# Reworking an antibody Fv against a Bradyrhizobium DUF6894 protein

The target was a DUF6894 domain-containing protein from Bradyrhizobium sp., possibly a single domain of the full protein. Its site combined a helical face, neighbouring strand residues and an acidic loop.

Target sequence: MPRYFFNVYHDRALIDDEGEELPDKHTAWKEATMTTGQMLQSMDGSFLPGTEWRLEVTDEFANPLYVIHVIAEKPR

Starting Fv: VH: QVQLKQSGPGLVQPGGSLSITCTVSGFSLTDAPVHWVRQSPGKGLEWLGVIDDKGKARYNTPFTSRLSINKDNSKSQVFFKMNSLQSNDTAIYYCARSRFGNAYMIAYWGQGTLVTVSA VL: DIQMTQSPVILSVSPGERVSFSCRASQSIDKFLHWYQQRTNGSPRLLIKYATVLQSGIPSRFSGSGSGTDFTLSINSVESEDIADYYCQQGNSLPLTFGAGTKLELK

Predicted starting complex, target first:
């Protein structure tokens, strides 16, 4: 059963040391998008313009499979 | 070893308040959400709410007016408080941890706290 | 809210028999379905995660299948220690919701 790791980088690195056994990489992708939504909502306005937030999904060999970048900008 | 240990059983009078402390070990509260779920004969397993790694709580709609979940990361404690209890609030209350970054799969459960609302 | 419907309410079987538990979601939850075992006086115990993935430490006689709305938990040869209540839980969206459970008992 494949194991996937969900690492988050914003103000510090939150490294997923345990990982999660998932049935396939499509499930891992949906997990990543759900986690992204949850964590952004959780920041409740503390995700400031001019910063970025990143989630990286890797396999058990640390090969990147998916990356989500969230970038906030204040035009002008 | 991930463990969630709950404060002991409670007897509450109708209209009273319930407070349960969940002390966690084997992980940091900054790494994973903690849920509260109760189990009663009338409604079975019922999700009450979650406090996430950032300390933001979300509550099941019927409980938004009378439920408060807070935590102290440095003490590894999650605090559950519910007001205005009635007899149908008699249940076993659990704290439980979901996985890092995922608030939707609950892997580790506390031992449960029996709460009886006396008539 | 996503409704989870379990059937049957009670399963009565003899040791060694194969048994299956049904869980149905009111809308698609992909593979975000988790199964729990609860023995008398115990806390829920995660058995199967993401519909098909056996949790570490759970005996291989347990298996899960399904995707979308229809899910099955199976025990291929029931043992006396398997006497418990079994619950499904959707992990697709908040609020998290559970089925009403299926009680497994021995004849």
């Amino acid at each position: 059963m494949p194991r996937y790791f969900f690492n988050v980088y914003h103000d510090r690195a939150l490294i997923d040391d345990e990982g999660e056994e998932l049935p396939d990489k499509h499930t891992a992708w949906k997990e990543a998008t759900m986690t992204t939504g949850q964590m952004l909502q959780s920041m409740d306005g503390s995700f400031l313009p001019g910063t970025e937030w990143r989630l990286e999904v890797t396999d058990e060999f640390a090969n990147p499979l998916y990356v989500i970048h969230v970038i906030a900008e204040k035009p002008r | 070893q991930v463990q969630l240990k709950q404060s002991g059983p409670g007897l509450v009078q109708p209209g009273g308040s319930l407070s349960i402390t969940c002390t966690v070990s084997g992980f940091s509260l900054t790494d994973a959400p903690v849920h509260w779920v109760r189990q009663s004969p009338g409604k079975g397993l019922e999700w009450l709410g979650v406090i996430d790694d950032k300390g933001k709580a979300r509550y099941n709609t019927p409980f938004t007016s009378r439920l408060s979940i807070n935590k102290d990361n440095s003490k590894s404690q999650v605090f559950f408080k519910m007001n205005s209890l009635q007899s149908n609030d008699t249940a076993i209350y659990y704290c439980a941890r979901s996985r890092f970054g995922n608030a939707y799969m609950i892997a580790y459960w506390g031992q449960g706290t029996l709460v009886t609302v006396s008539a | 809210d996503i409704q989870m419907t379990q059937s049957p309410v009670i399963l009565s079987v003899s040791p060694g028999e194969r048994v299956s538990f049904s869980c149905r979601a009111s809308q698609s939850i992909d593979k975000f379905l988790h199964w729990y075992q609860q023995r008398t006086n115990g806390s829920p115990r995660l058995l199967i995660k993401y519909a098909t993935v056996l949790q570490s430490g759970i005996p291989s006689r347990f298996s899960g299948s399904g995707s979308g709305t229809d899910f099955t938990l199976s025990i291929n040869s029931v043992e006396s220690e398997d006497i418990a209540d079994y619950y499904c839980q959707q992990g697709n969206s908040l609020p998290l919701t559970f089925g009403a459970g299926t009680k497994l008992e021995l004849k």

All structures and binding outcomes here were computed, not measured. Binder residues carry H: (heavy) or L: (light), target residues have no prefix, and numbering runs sequentially along each chain. Each candidate was made from, and compared with, the best design so far, called the parent.

## 1. H:R99->L/L:L54->Y

In CDR-H3, H:R99 formed salt bridges with D16 and E20 and hydrogen-bonded to the G19 backbone; L:L54 in CDR-L2 grazed E21. The predicted verdict was an impaired binder. Neither replacement held a contact, and the pose shifted, probably because leucine could not pair with the acidic loop.

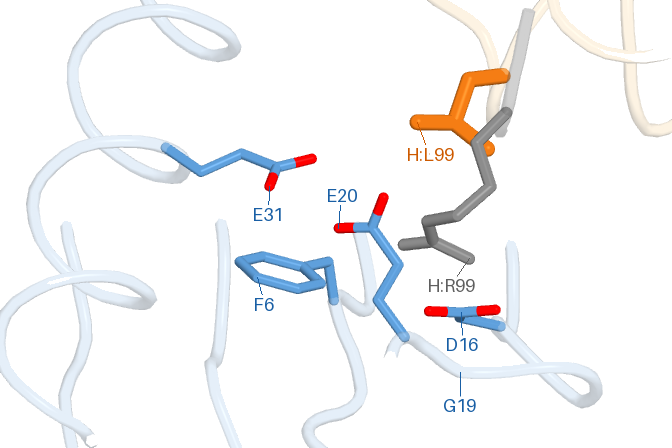
H:R99->L near D16, G19 and E20, with the old side chain gray, the new one orange and target residues blue. Here and below, any dashes link polar atoms that lie close in one sampled model; the text goes by what most predictions agree on, which may be fewer bonds.

## 2. H:D52->K/H:K56->R

In CDR-H2, H:D52 hydrogen-bonded to S42 and H:K56 paired with D44. This candidate was a weaker predicted hit than the parent. It could not be placed reliably, so blaming the charge reversal remained a guess.

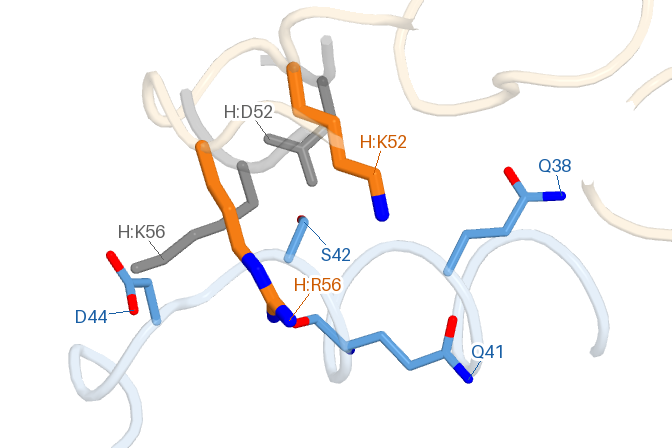
H:D52->K/H:K56->R near Q41, S42 and D44.

## 3. H:T30->V/L:Y50->P

H:T30 in CDR-H1 brushed R12, while L:Y50 in CDR-L2 lay against E20, L22 and P23. The computed affinity trailed the parent's. No dependable pose emerged; proline may have both removed aromatic packing and distorted the loop.

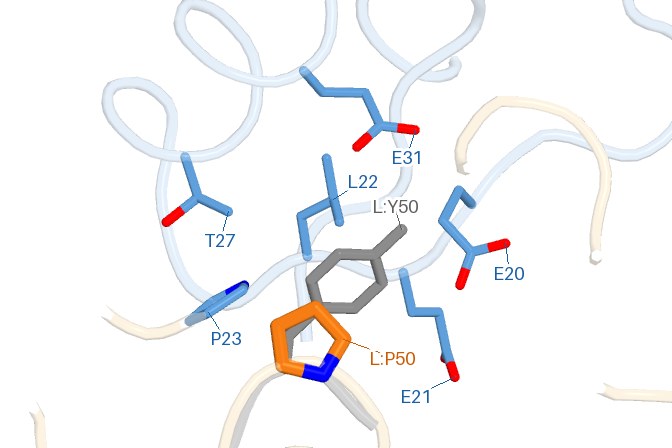
L:Y50->P laid onto the parent's pose, near E20, L22 and P23.

## 4. H:R58->N/H:G101->V

H:R58 in CDR-H2 hydrogen-bonded to Q41, and H:G101 in CDR-H3 scarcely reached T35 and Q38. With this pair, modelled binding got better, and the candidate became the parent. H:N58 made no lasting contact, but H:V101 nestled against F6 and T35, its backbone hydrogen-bonding to T35. Filling that nonpolar space plausibly helped, although neither substitution was tested alone.

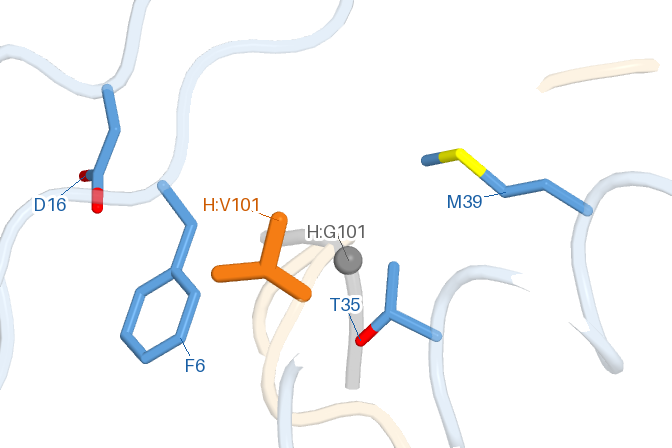
H:G101->V near F6, T35 and M39.

## 5. L:F32->L/L:Y50->K

L:F32 in CDR-L1 covered T27, K30, E31 and M34; L:Y50 covered L22, P23 and T27. The candidate was predicted to underperform the parent. Leucine retained only M34, and lysine turned to a salt bridge with E31, apparently a poor exchange for broad aromatic surfaces.

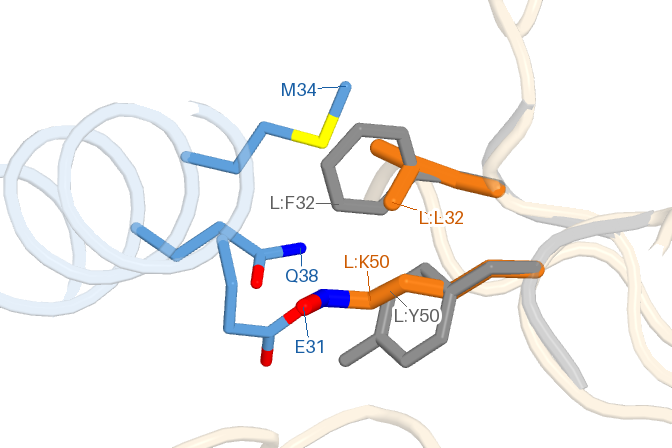
L:F32->L/L:Y50->K near E31, M34 and Q38, with the parent laid onto the new pose.

## 6. H:V101->G/L:N92->Y

H:V101 rested on F6 and T35, and L:N92 in CDR-L3 hydrogen-bonded to K30. The computed verdict was impaired binding. Glycine kept the backbone bond to T35 but lost the packing, while tyrosine left K30 and merely skimmed M34. Either loss could have been responsible.

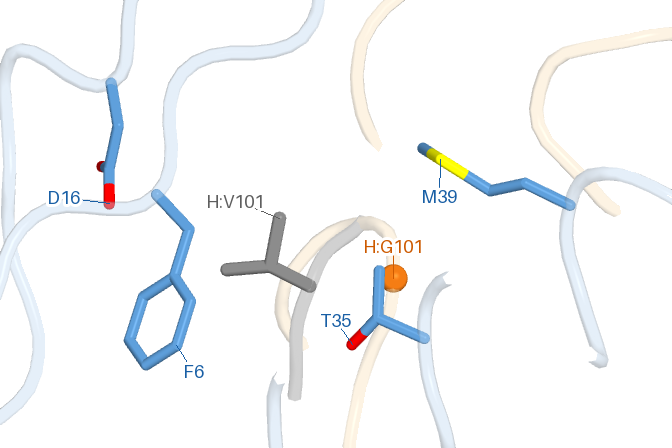
H:V101->G near F6, T35 and M39.

## 7. H:R99->F/L:Y50->T

H:R99 bridged D16 and E20, and L:Y50 leaned on L22, P23 and T27. This was a far weaker predicted hit than the parent. Without a trustworthy pose, the cause could only be inferred: the charge and the ring facing the acidic loop had gone together.

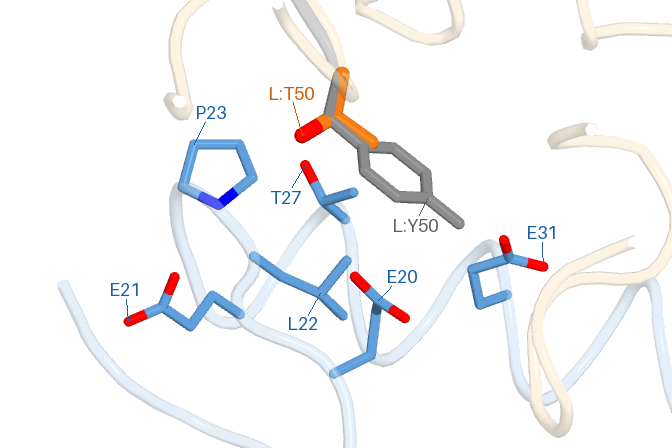
L:Y50->T laid onto the parent's pose, near L22, P23 and T27.

## 8. H:Y104->A/L:F32->I

H:Y104 in CDR-H3 lay on M34 and Q38, while L:F32 spanned T27, K30, E31 and M34. Expected affinity fell below the parent's. Alanine lost touch with the target and isoleucine reached only K30, suggesting that this helical face suited large, flat side chains.

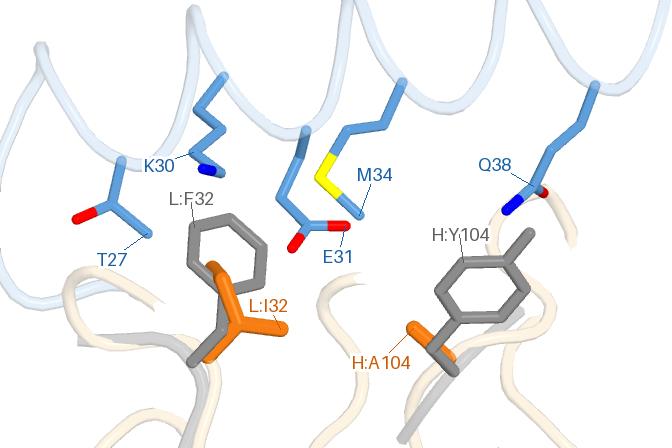
H:Y104->A/L:F32->I near K30, M34 and Q38.

## 9. H:V101->G/L:K31->S

H:V101 contacted F6 and T35; L:K31 in CDR-L1 lay along P23 and paired with D24. Here, predicted binding got worse. Glycine only grazed T35 and M39, and serine only M34. Lost packing and the missing salt bridge may both have contributed.

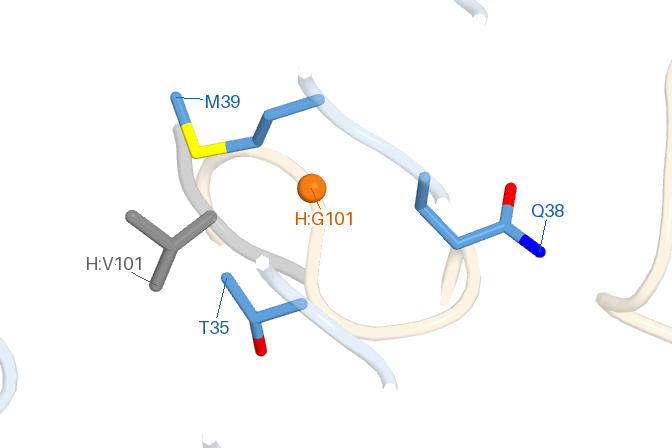
H:V101->G near T35, Q38 and M39, with the parent laid onto the new pose.

## 10. H:K54->Y/H:A103->Q

H:K54 in CDR-H2 rested against M43, and H:A103 in CDR-H3 just reached Q38. The candidate was predicted to outbind the parent and replaced it. Tyrosine spread over M39, S42 and M43, while glutamine packed against Q38. Aromatic rings suit methionine surfaces, but glutamine's longer reach could also have supplied the gain.

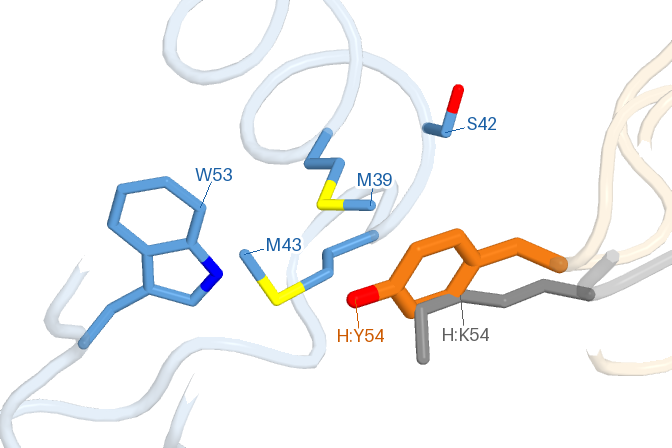
H:K54->Y near M39, S42, M43 and W53.

## 11. H:D52->E/L:K49->V

H:D52 hydrogen-bonded to S42, and the framework residue L:K49 formed a salt bridge with E20. The modelled verdict was a severely impaired binder. Glutamate touched S42 without the hydrogen bond, and valine held no contact. The pose shifted and H:R99 released D16, so weakened charge pairing along the loop was a likely contributor.

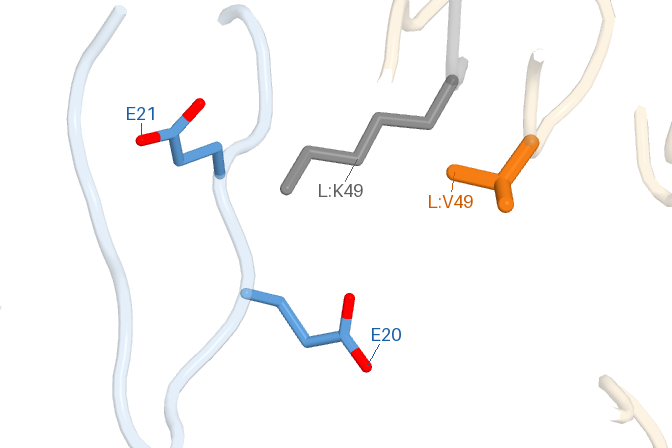
L:K49->V near E20 and E21.

## 12. H:T30->V/L:D30->S

The H:T30 backbone hydrogen-bonded to R12, and L:D30 in CDR-L1 paired with K30. The candidate was a weaker computed hit than the parent. Valine preserved the backbone bond, whereas serine lost K30, making the missing charge the likelier cause.

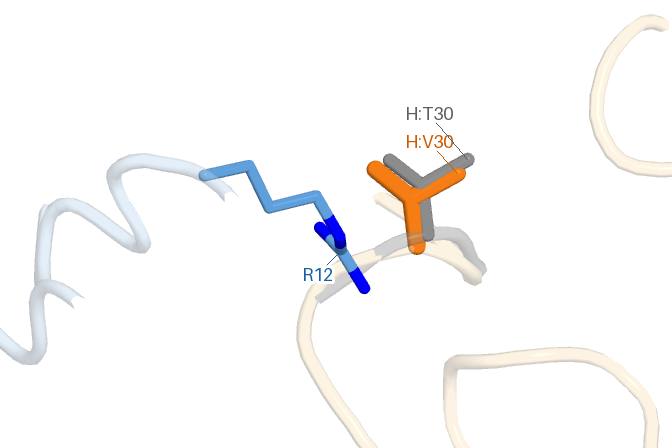
H:T30->V near R12, with the parent laid onto the new pose.

## 13. H:D52->S/L:Y50->I

H:D52 bonded to S42; L:Y50 covered L22, P23, T27 and E31, also hydrogen-bonding to E31. Predicted affinity trailed far behind the parent's. Serine hardly reached S42, isoleucine kept only packing against E31, and H:Y54 slipped off M39 and S42. The smaller residues seemingly loosened both ends of the interface.

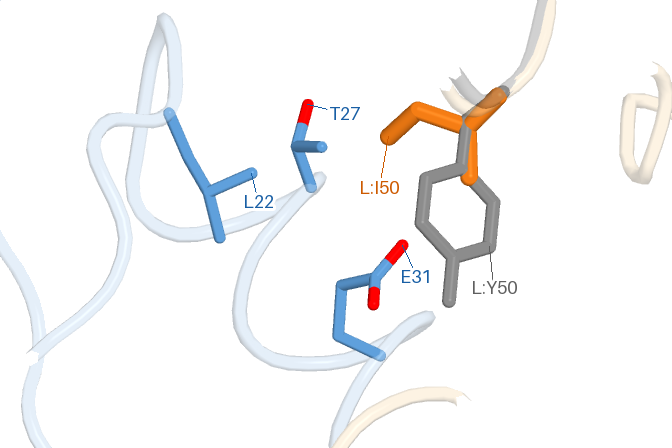
L:Y50->I near L22, T27 and E31, with the parent laid onto the new pose.

## 14. H:R99->H/L:L54->Q

H:R99 paired with D16 and E20, while L:L54 brushed E21. With these substitutions, modelled binding got much worse. No reliable pose was available to explain it, but histidine, shorter and mostly neutral, was probably a poor stand-in for arginine.

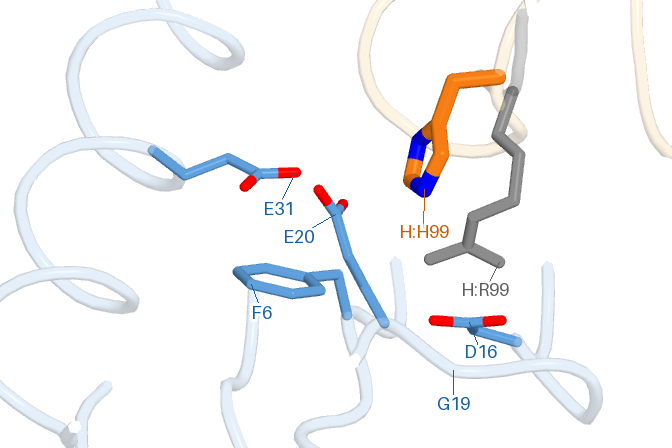
H:R99->H near D16, G19 and E20.

## 15. H:T30->L/L:K49->Y

H:T30 held R12 through its backbone, and L:K49 paired with E20. The candidate was expected to underperform the parent by a wide margin. Leucine kept the backbone bond; tyrosine lay on E20 and hydrogen-bonded to the E21 backbone. That apparently did not replace the salt bridge, and heavy-chain contacts with T35, Q38 and S42 were also lost.

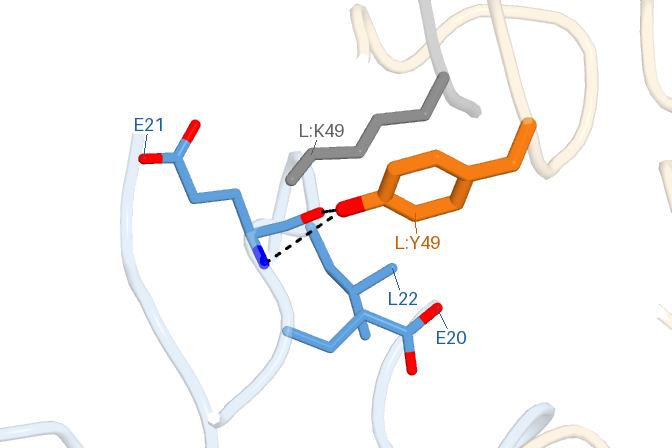
L:K49->Y near E20, E21 and L22.

## 16. H:N102->G/L:N92->D

H:N102 in CDR-H3 touched E20 and E31, its backbone bonding to E31, while L:N92 hydrogen-bonded to K30. This was a stronger predicted hit than the parent, and both substitutions were kept. Glycine retained the backbone bond, aspartate formed a salt bridge with K30, and H:Q103 gained a hydrogen bond to Q38. The new charge pair, a roomier CDR-H3, or both may have helped.

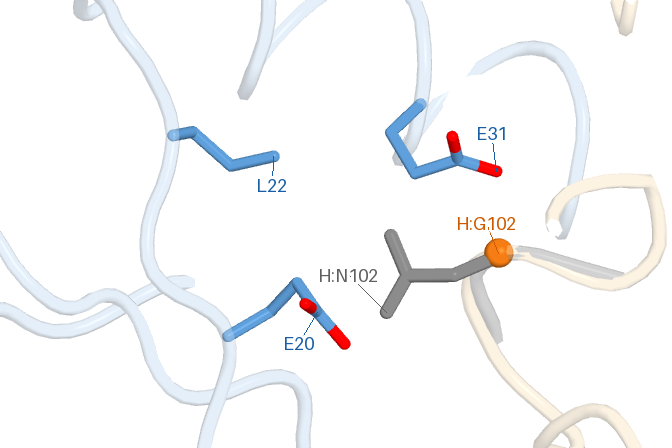
H:N102->G near E20, L22 and E31.

## What the target wants from a binder

Candidate 16 was the best overall, predicted to bind far better than the starting Fv. It carried H:K54->Y/H:R58->N/H:G101->V/H:N102->G/H:A103->Q/L:N92->D, and its interface was modelled with confidence.

Final Fv: VH: QVQLKQSGPGLVQPGGSLSITCTVSGFSLTDAPVHWVRQSPGKGLEWLGVIDDYGKANYNTPFTSRLSINKDNSKSQVFFKMNSLQSNDTAIYYCARSRFVGQYMIAYWGQGTLVTVSA VL: DIQMTQSPVILSVSPGERVSFSCRASQSIDKFLHWYQQRTNGSPRLLIKYATVLQSGIPSRFSGSGSGTDFTLSINSVESEDIADYYCQQGDSLPLTFGAGTKLELK

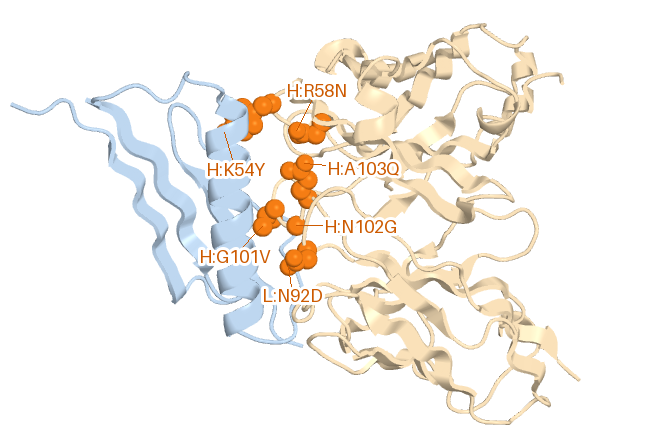
The final complex, with the target pale blue, the binder pale orange and side chains that differ from the start as orange spheres.

The predictions favored complementary charges: H:R99 facing D16 and E20, L:K49 facing E20, L:K31 facing D24, and L:D30 and L:D92 around K30. They favored aromatics along the helix and its adjoining loop, with L:Y50 over L22 and P23, L:F32 and H:Y104 around M34, and H:Y54 over M39 and M43. H:F100, never varied, covered L14, D16 and M39.

Between these, the preferred design placed a small hydrophobe, H:V101, against F6, the H:G102 backbone at E31, and polar partners H:Q103 and H:D52 at Q38 and S42. Because substitutions came in pairs, these individual preferences remained inferences. The predictions argued against removing the charges facing the acidic loop or K30, trading interface rings for nonaromatic side chains, returning H:V101 to glycine, or replacing H:D52, even with glutamate.